Shaping a nanobody around a loop tryptophan

A tryptophan flanked by acidic residues sits in a loop of this target, a bacterial JAB1/MPN/MOV34 metalloenzyme domain-containing protein. The starting nanobody was modelled against that loop and a nearby helix. All structures and binding outcomes here were computed, and none was checked by experiment.

Target sequence: MGSLRIAADLLAAMRAHGEETFPDECCGALLREAGGSLSLRRWTNIQNQLHRDDPEKHPRNARTAYYIDPKELLAVTRELDEAGGAIAALYHSHPDHAAYFSAEDRARAVIEDWDEPIYPDAAYIVLSVMGGEARDIKAFVWDDDAREFVEQDVEADQ

Starting nanobody: QVQLVESGGGLVQAGGSLRLSCAVSGRRVFTYVMGWFRQAPGKEREFVATISAIRGNTLYADSVKGRFTISRDTAKNMVFLQMNSLKIEDTALYYCAVRLNLFNASVPSDEGFHYWGQGTQVTVSS

The two are predicted to dock like this:
Amino acid sequence: MGSLRIAADLLAAMRAHGEETFPDECCGALLREAGGSLSLRRWTNIQNQLHRDDPEKHPRNARTAYYIDPKELLAVTRELDEAGGAIAALYHSHPDHAAYFSAEDRARAVIEDWDEPIYPDAAYIVLSVMGGEARDIKAFVWDDDAREFVEQDVEADQ
Amino acid sequence: QVQLVESGGGLVQAGGSLRLSCAVSGRRVFTYVMGWFRQAPGKEREFVATISAIRGNTLYADSVKGRFTISRDTAKNMVFLQMNSLKIEDTALYYCAVRLNLFNASVPSDEGFHYWGQGTQVTVSS
Repeated sequence: MGSLRIAADLLAAMRAHGEETFPDECCGALLREAGGSLSLRRWTNIQNQLHRDDPEKHPRNARTAYYIDPKELLAVTRELDEAGGAIAALYHSHPDHAAYFSAEDRARAVIEDWDEPIYPDAAYIVLSVMGGEARDIKAFVWDDDAREFVEQDVEADQ
Repeated sequence: QVQLVESGGGLVQAGGSLRLSCAVSGRRVFTYVMGWFRQAPGKEREFVATISAIRGNTLYADSVKGRFTISRDTAKNMVFLQMNSLKIEDTALYYCAVRLNLFNASVPSDEGFHYWGQGTQVTVSS
């Protein structure tokens, strides 16, 4: 089992985001710039809107699910392509639950028809937020041989 | 913005072959799936084939399996549909389409495609 090292200020920013949106799930990314530096990008979780607009298609609200605003995801994707950067990690929070990679987290990370990862080089980071306080953070990375996401420890850079 | 331009349609005799091309303009915009759809007169648009942008995995409608082959050229940002053993019922307007972002796995294949071309006509005669 490997480990993922992340700057302490970026981890703090993720924790703050998860606490701010509690009891709803937050979502966002770590972006790698062309020069190699990382920055955090918060995204809007539109799951509550989707649930209100079509509860049969989206039976869960933002307390137990997230959906990245497609306009924001597209805008970041285009920004990175133009600047030569990449998505290094995608993160979301689990309000009042442990930091684990659920079946639904996996389903959103792969193209179902082929079980193919959408971001094969990115880590997926899950933050547990218990009673409004950020707790455990775990990371999950795609293993091509296992065809599974495998857990990595998350460690702060000193 | 992403733009799609199809070409390669035309008139062909039954049993013949045609190769459709789709040029995808614009920079990489996380195109997850590229595909071909078709619509015959008086019918609903139907799925033909898809290819994953990253790994090149493919999926085909049952009606075209073994006769049609989807492929892509990543260097030229193009997707192709090789159509062999063409039948009169393959006559349709053929559309290229791309899917750009995360969707629920249960979304039907033609739902969730964000950009569509104008289509290229394929007419198969006896």

Numbering runs sequentially along each chain, without an antibody scheme. At the start, the binder's CDR2 loop surrounded the tryptophan, Trp114, CDR1 reached the target's Asp81 and Tyr119, and CDR3 touched its Leu74 and Ile118. A script made each candidate by substituting binder residues in the working design, the best one so far.

With Asn57→Leu and Leu59→Asn in CDR2, the first candidate underperformed the starting design in predicted binding. Both original residues had rested against the target's Trp114, and Asn57 had also hydrogen-bonded to Glu116, which a leucine side chain cannot do. No reliable pose emerged to show the new contacts.

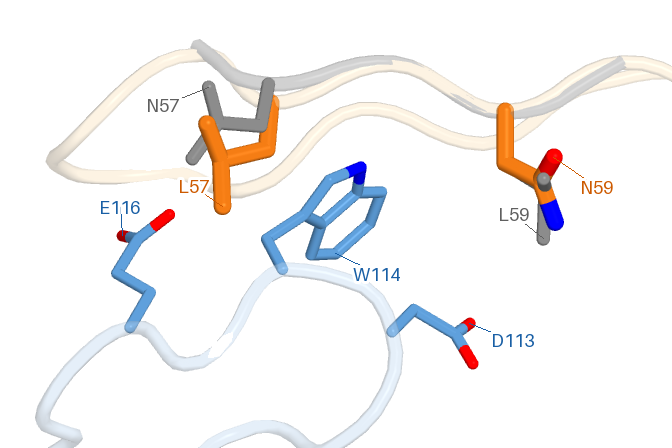
Asn57→Leu and Leu59→Asn laid onto the earlier pose near Asp113, Trp114 and Glu116, with old side chains gray, new ones orange and target residues blue. These views use one predicted model apiece and draw its polar contacts as dashes; the text follows the consensus of the predictions, so the two can differ.

A candidate carrying Ser52→Thr and Thr58→Lys was predicted to be the weaker binder, and its placement was uncertain. Ser52 had touched the target's Trp114 while hydrogen-bonding to Glu116, and the backbone of Thr58 had bonded to Trp114. Threonine keeps the hydroxyl, but its extra methyl may have crowded position 52.

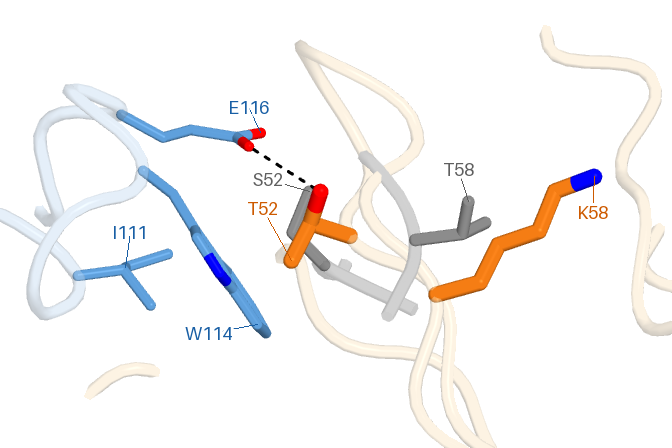
Ser52→Thr and Thr58→Lys near the target's Ile111, Trp114 and Glu116.

Where Arg55→Asn and Leu102→Val were made, predicted affinity slipped. In CDR2, Arg55 had formed a salt bridge with the target's Asp144, and in CDR3, Leu102 had leaned on Ile118. Losing either charge or reach could have mattered, though the model settled on no clear pose.

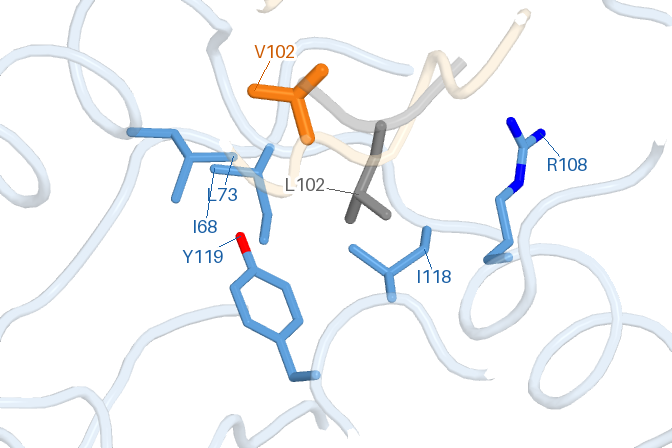
Leu102→Val near the target's Leu73, Ile118 and Tyr119.

The Thr50→Asp and Ser52→Glu candidate fell far below the working design in computed binding. Thr50 had only grazed the target's Trp114, while Ser52 had bonded to Glu116. There was no dependable pose, but adding carboxylates beside an acidic loop plausibly caused repulsion.

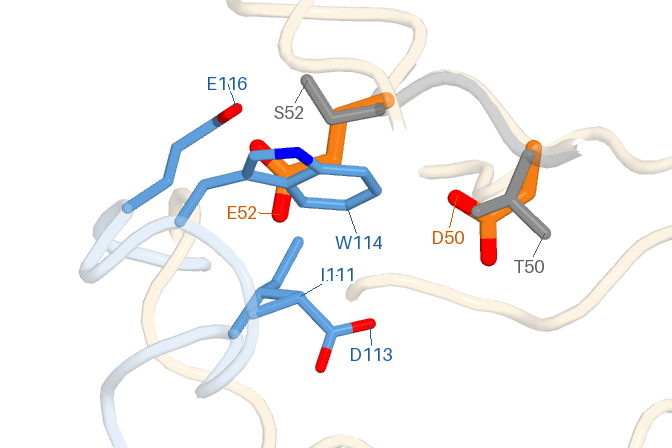
Thr50→Asp and Ser52→Glu laid onto the earlier pose near the target's Asp113, Trp114 and Glu116.

Combining Val29→Arg, Asn101→Ser and Asn104→Gly gave a stronger predicted binder, which became the working design. In CDR1, Val29 had made no consistent contact, whereas arginine lay against the target's Asp81 and hydrogen-bonded to the backbone of Leu80 and Gly85. Ser101 and Gly104 only brushed the target, but the binder's Phe103 now met Tyr66 and Tyr67, perhaps because smaller neighbours let CDR3 settle. The gain could not be assigned to any one substitution.

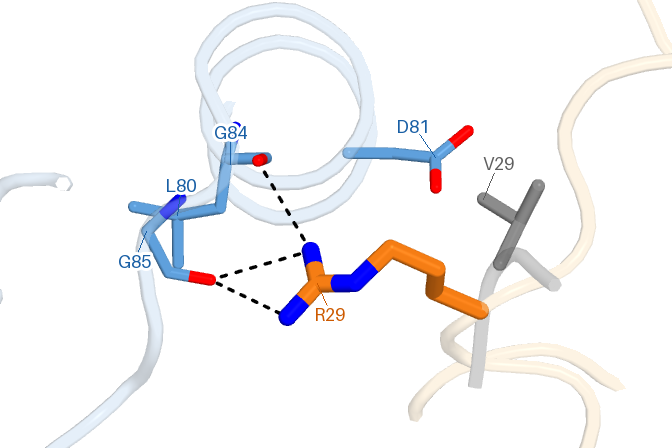
Val29→Arg, with the old binder laid onto the new pose, near the target's Leu80, Asp81 and Gly85.

With Thr50→Phe, Ser52→His and Glu111→Asp, modelled affinity dropped. Phe50 made less contact with the target's Trp114 than threonine had. His52 still touched that ring, but both it and the binder's Asn57 were left without hydrogen bonds to Glu116, suggesting that bulk disturbed the arrangement. In CDR3, the shorter Asp111 lost a salt bridge to the target's Lys57.

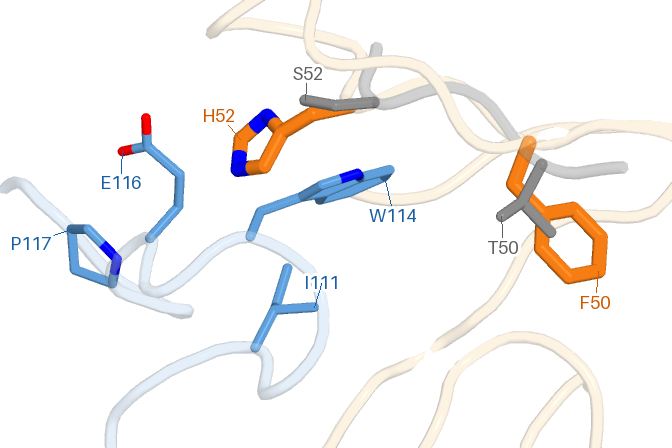
Thr50→Phe and Ser52→His near the target's Trp114 and Glu116.

The Phe30→Ser and Ile54→Arg candidate outperformed the working design in predicted binding and replaced it. Serine gave up the phenylalanine's packing on the target's Thr77, Leu80 and Asp81. Where Ile54 had just skimmed Glu116, arginine lay along Pro120 and formed a salt bridge with Asp121. That charge pairing was an attractive explanation, although it was never tested alone.

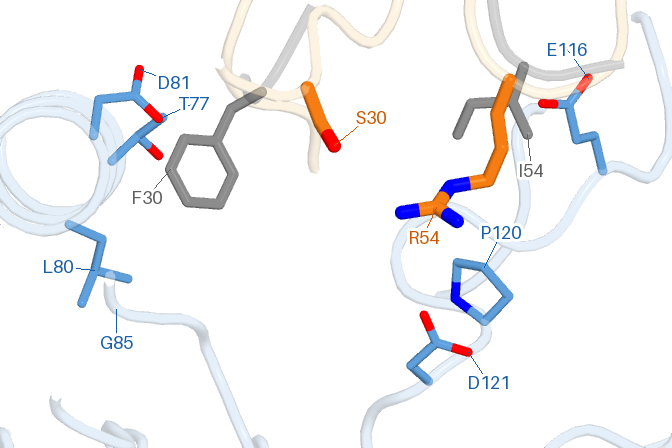
Phe30→Ser and Ile54→Arg near the target's Thr77, Asp81, Pro120 and Asp121.

Arg29→Leu with Ser52→Val made a much weaker binder in the prediction, with no trustworthy pose. Arg29 had rested on the target's Asp81, an unlikely partner for leucine. Valine removed the hydroxyl through which Ser52 had bonded to Glu116.

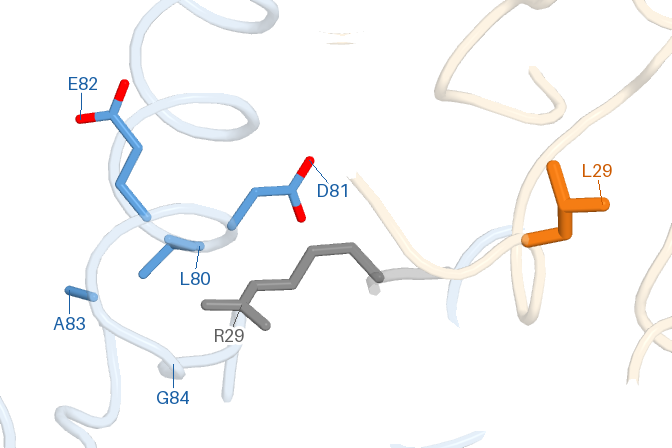
Arg29→Leu laid onto the earlier pose near the target's Leu80, Asp81 and Glu82.

Where Arg27→Asn, Thr50→Leu and Ala105→Tyr were made, expected affinity fell sharply. Asn27 actually gained a hydrogen bond to the backbone of the target's Asp81, but Leu50 loosened contact with Trp114, and Tyr105 remained peripheral. The binder's Gly104 also lost a backbone bond to the target's Arg108, and Arg55 left Pro117. These scattered losses may have outweighed the local gain.

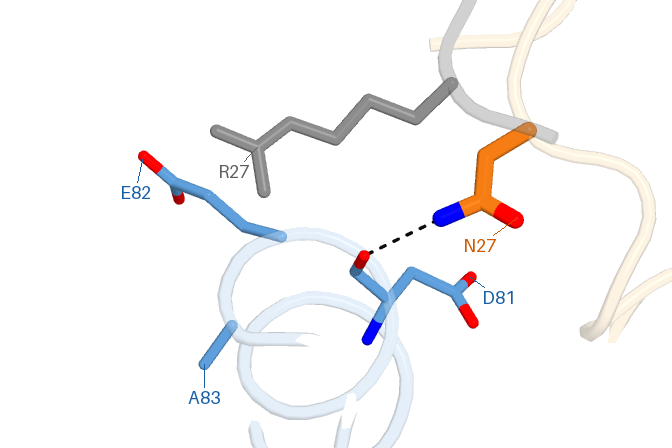
Arg27→Asn near the target's Asp81, Glu82 and Ala83.

The candidate with Arg29→Gln, Tyr32→Phe and Leu102→Trp trailed the working design in computed binding. Gln29 stayed on the target's Asp81 and Trp102 on Ile111 and Ile118, so the larger ring found no new partner. In CDR1, Phe32 lost the tyrosine's contact with the target's Tyr119. The binder's Gly104 again lost its backbone bond, and Arg55 its contact with Pro117.

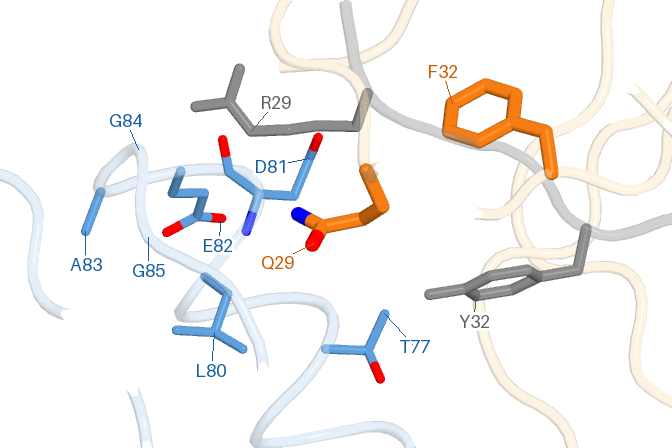
Arg29→Gln and Tyr32→Phe, shown with the target's Thr77, Leu80 and Asp81.

Ser101→Phe, Ala105→Met and His114→Asn, all in CDR3, produced a far weaker predicted binder. Ser101 had sat against the target's Leu73, His114 had touched Leu74, and Ala105 had been marginal. A phenyl ring may not have fitted where serine did, but without a credible pose the cause stayed open.

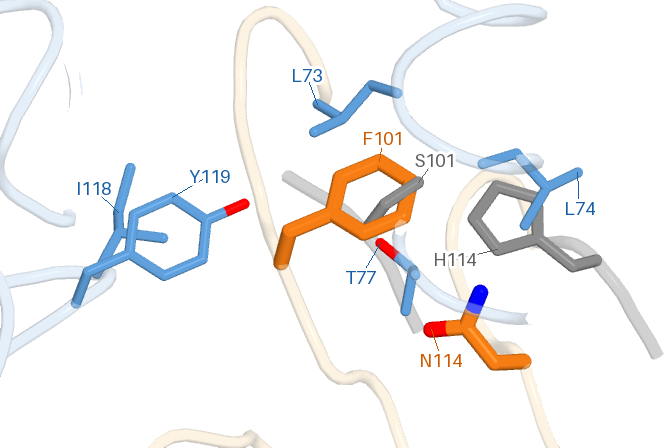
Ser101→Phe and His114→Asn near the target's Leu73, Leu74 and Tyr119.

With Thr58→Leu, Ser106→Tyr and Pro108→Arg, predicted affinity declined steeply. Leu58 kept the backbone bond to the target's Trp114, Tyr106 hardly engaged, and the new arginine gained a salt bridge to Asp113. However, the binder's Gly104 lost its backbone bond to the target. Removing a rigid proline may have unsettled CDR3, a cost that added charge could not repay.

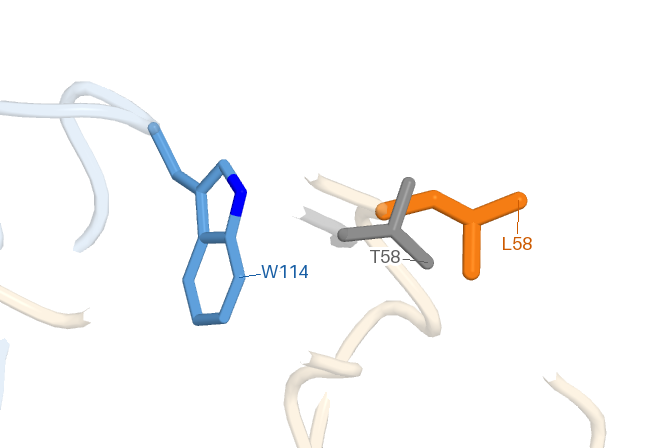
Thr58→Leu beside the target's Trp114.

The Arg29→Gly, Ile51→Pro and Arg54→Tyr candidate lagged far behind in modelled binding and could not be placed reliably. It removed the side chain that had touched the target's Asp81 and the charge that had paired with Asp121. Ile51 had scarcely met Trp114, but proline there could have distorted the start of CDR2.

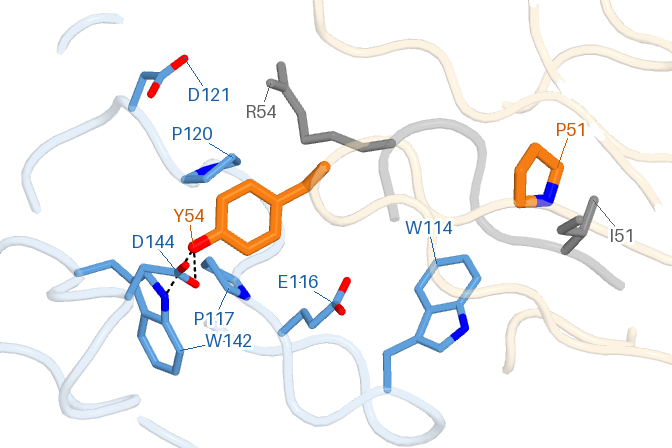
Ile51→Pro and Arg54→Tyr near the target's Trp114, Pro120 and Asp121.

Leu59→Tyr, Ser101→Leu and Phe103→Ile yielded a much weaker predicted binder, again with an unresolved pose. Leu59 had covered the target's Asp113 and Trp114, and Phe103 had nestled among Tyr66, Tyr67, Ile68 and Arg108. Isoleucine probably could not replace that broad ring, while leucine may have crowded Ser101's spot against the target's Leu73.

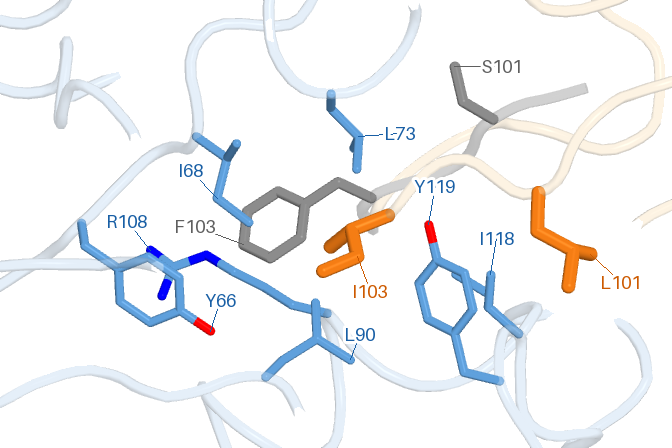
Ser101→Leu and Phe103→Ile near the target's Tyr66, Ile68, Leu73 and Arg108.

Where Arg27→Lys, Val107→Ile and Tyr115→Phe were made, computed affinity plunged. Arg27 had been only lightly engaged, but in CDR3, Val107 had fitted against the target's Ile111, Asp113 and Trp114, and Tyr115 had hydrogen-bonded to Arg78. Even one added carbon or one missing hydroxyl may have been costly, though no firm pose could confirm it.

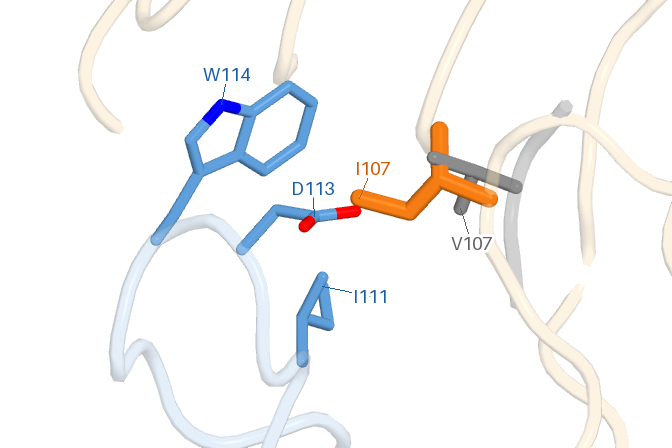
Val107→Ile near the target's Ile111, Asp113 and Trp114.

The Thr58→Lys and His114→Met candidate bound far less well than the working design in the prediction. Methionine kept contact with the target's Leu74 and added Arg78, but Lys58 lost the backbone bond to Trp114 and the whole binder shifted. Its Val33 and Thr50 left the tryptophan, Tyr32 left Tyr119, and Arg55 approached the target's Arg147, a likely source of repulsion.

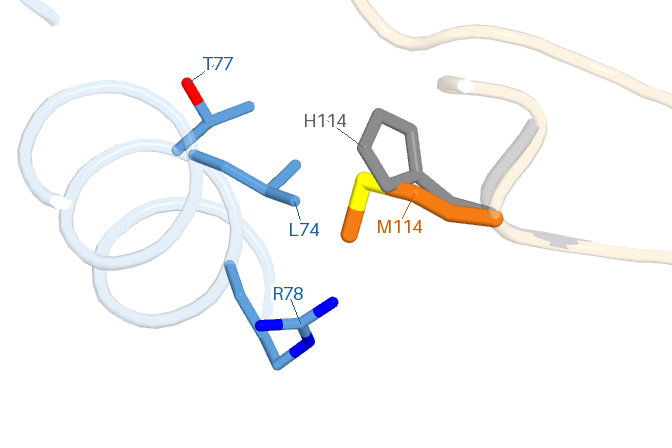
His114→Met, with the old binder laid onto the new pose, near the target's Leu74, Thr77 and Arg78.

Leu59→Thr, Phe103→Arg and Tyr115→Lys also gave a much weaker modelled binder. Thr59 retained little contact with the target's Trp114, Arg103 left the Tyr66 patch for Leu73 and Ile118, and Lys115 lost the bond to Arg78. The pose moved, again bringing the binder's Arg55 near Arg147. Positive charge seemed a poor substitute for aromatic rings at sites that each included a target arginine.

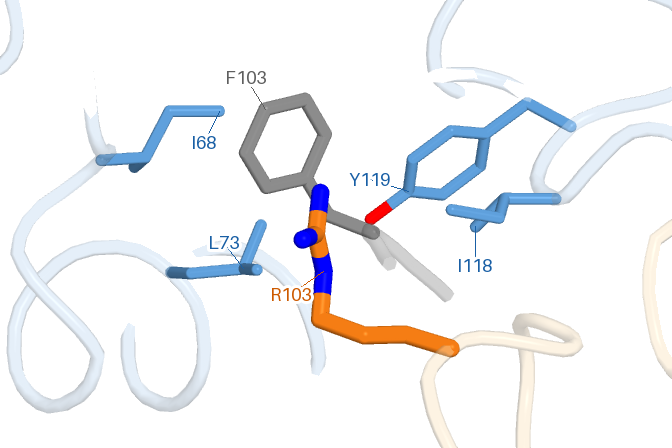
Phe103→Arg, with the old binder laid onto the new pose, near the target's Leu73, Ile118 and Tyr119.

With Tyr32→Ile and His114→Asn, predicted affinity climbed, and this candidate became the working design. Ile32 kept contact with the target's Tyr119 and Asn114 with Leu74, while the binder's Arg55 let go of Pro117. These contacts did not explain the gain. Asn114 had also appeared in a much weaker candidate, so that earlier loss probably owed more to its companion substitutions.

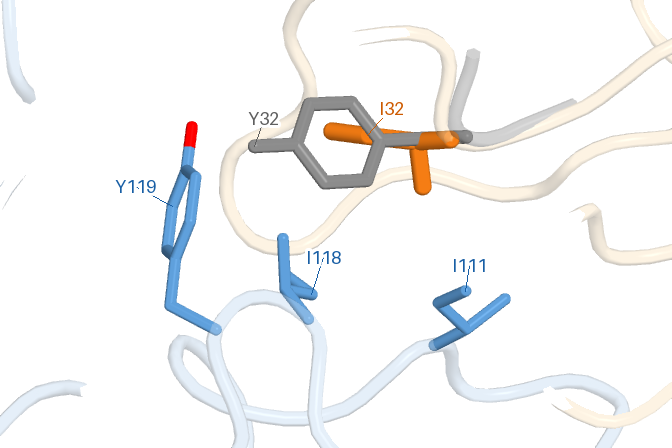
Tyr32→Ile near the target's Ile111, Ile118 and Tyr119.

That design was the best overall, predicted to bind far better than the start, with moderate confidence in its interface. It carried Val29→Arg, Phe30→Ser, Tyr32→Ile, Ile54→Arg, Asn101→Ser, Asn104→Gly and His114→Asn. In its model, Ser30 hydrogen-bonded to the target's Asp81, while Arg29 no longer made a steady contact.

Final nanobody: QVQLVESGGGLVQAGGSLRLSCAVSGRRRSTIVMGWFRQAPGKEREFVATISARRGNTLYADSVKGRFTISRDTAKNMVFLQMNSLKIEDTALYYCAVRLSLFGASVPSDEGFNYWGQGTQVTVSS

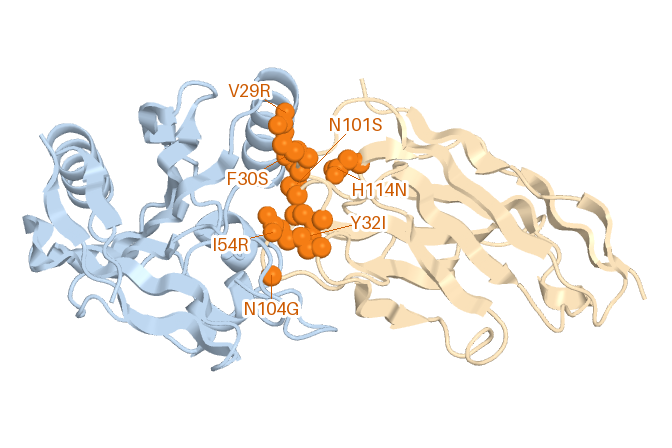
The final complex, with the target pale blue, the binder pale orange and side chains that differ from the start as orange spheres.

Because substitutions always came in groups, preferences at single positions remained inferences. The predictions favored enclosing the target's Trp114 with the binder's modestly sized Val33, Thr50, Leu59 and Val107, along with a backbone bond from Thr58. Its Ser52 and Asn57 supplied compact hydrogen-bond donors for Glu116, and arginines at 54 and 55 paired with Asp121 and Asp144.

Elsewhere, the models favored an aromatic ring at binder position 103 for the patch around Tyr66, aliphatic side chains at 32 and 102 for Tyr119 and Ile118, and small residues at 101 and 104. Along the target's helix, they favored polar contact with Asp81, asparagine at 114 against Leu74, and tyrosine at 115 for Arg78. They disfavored added bulk or negative charge at binder positions 50 and 52, large side chains at 101, and combinations that gained a local contact while breaking Gly104's backbone bond or shifting the binder's hold on the tryptophan.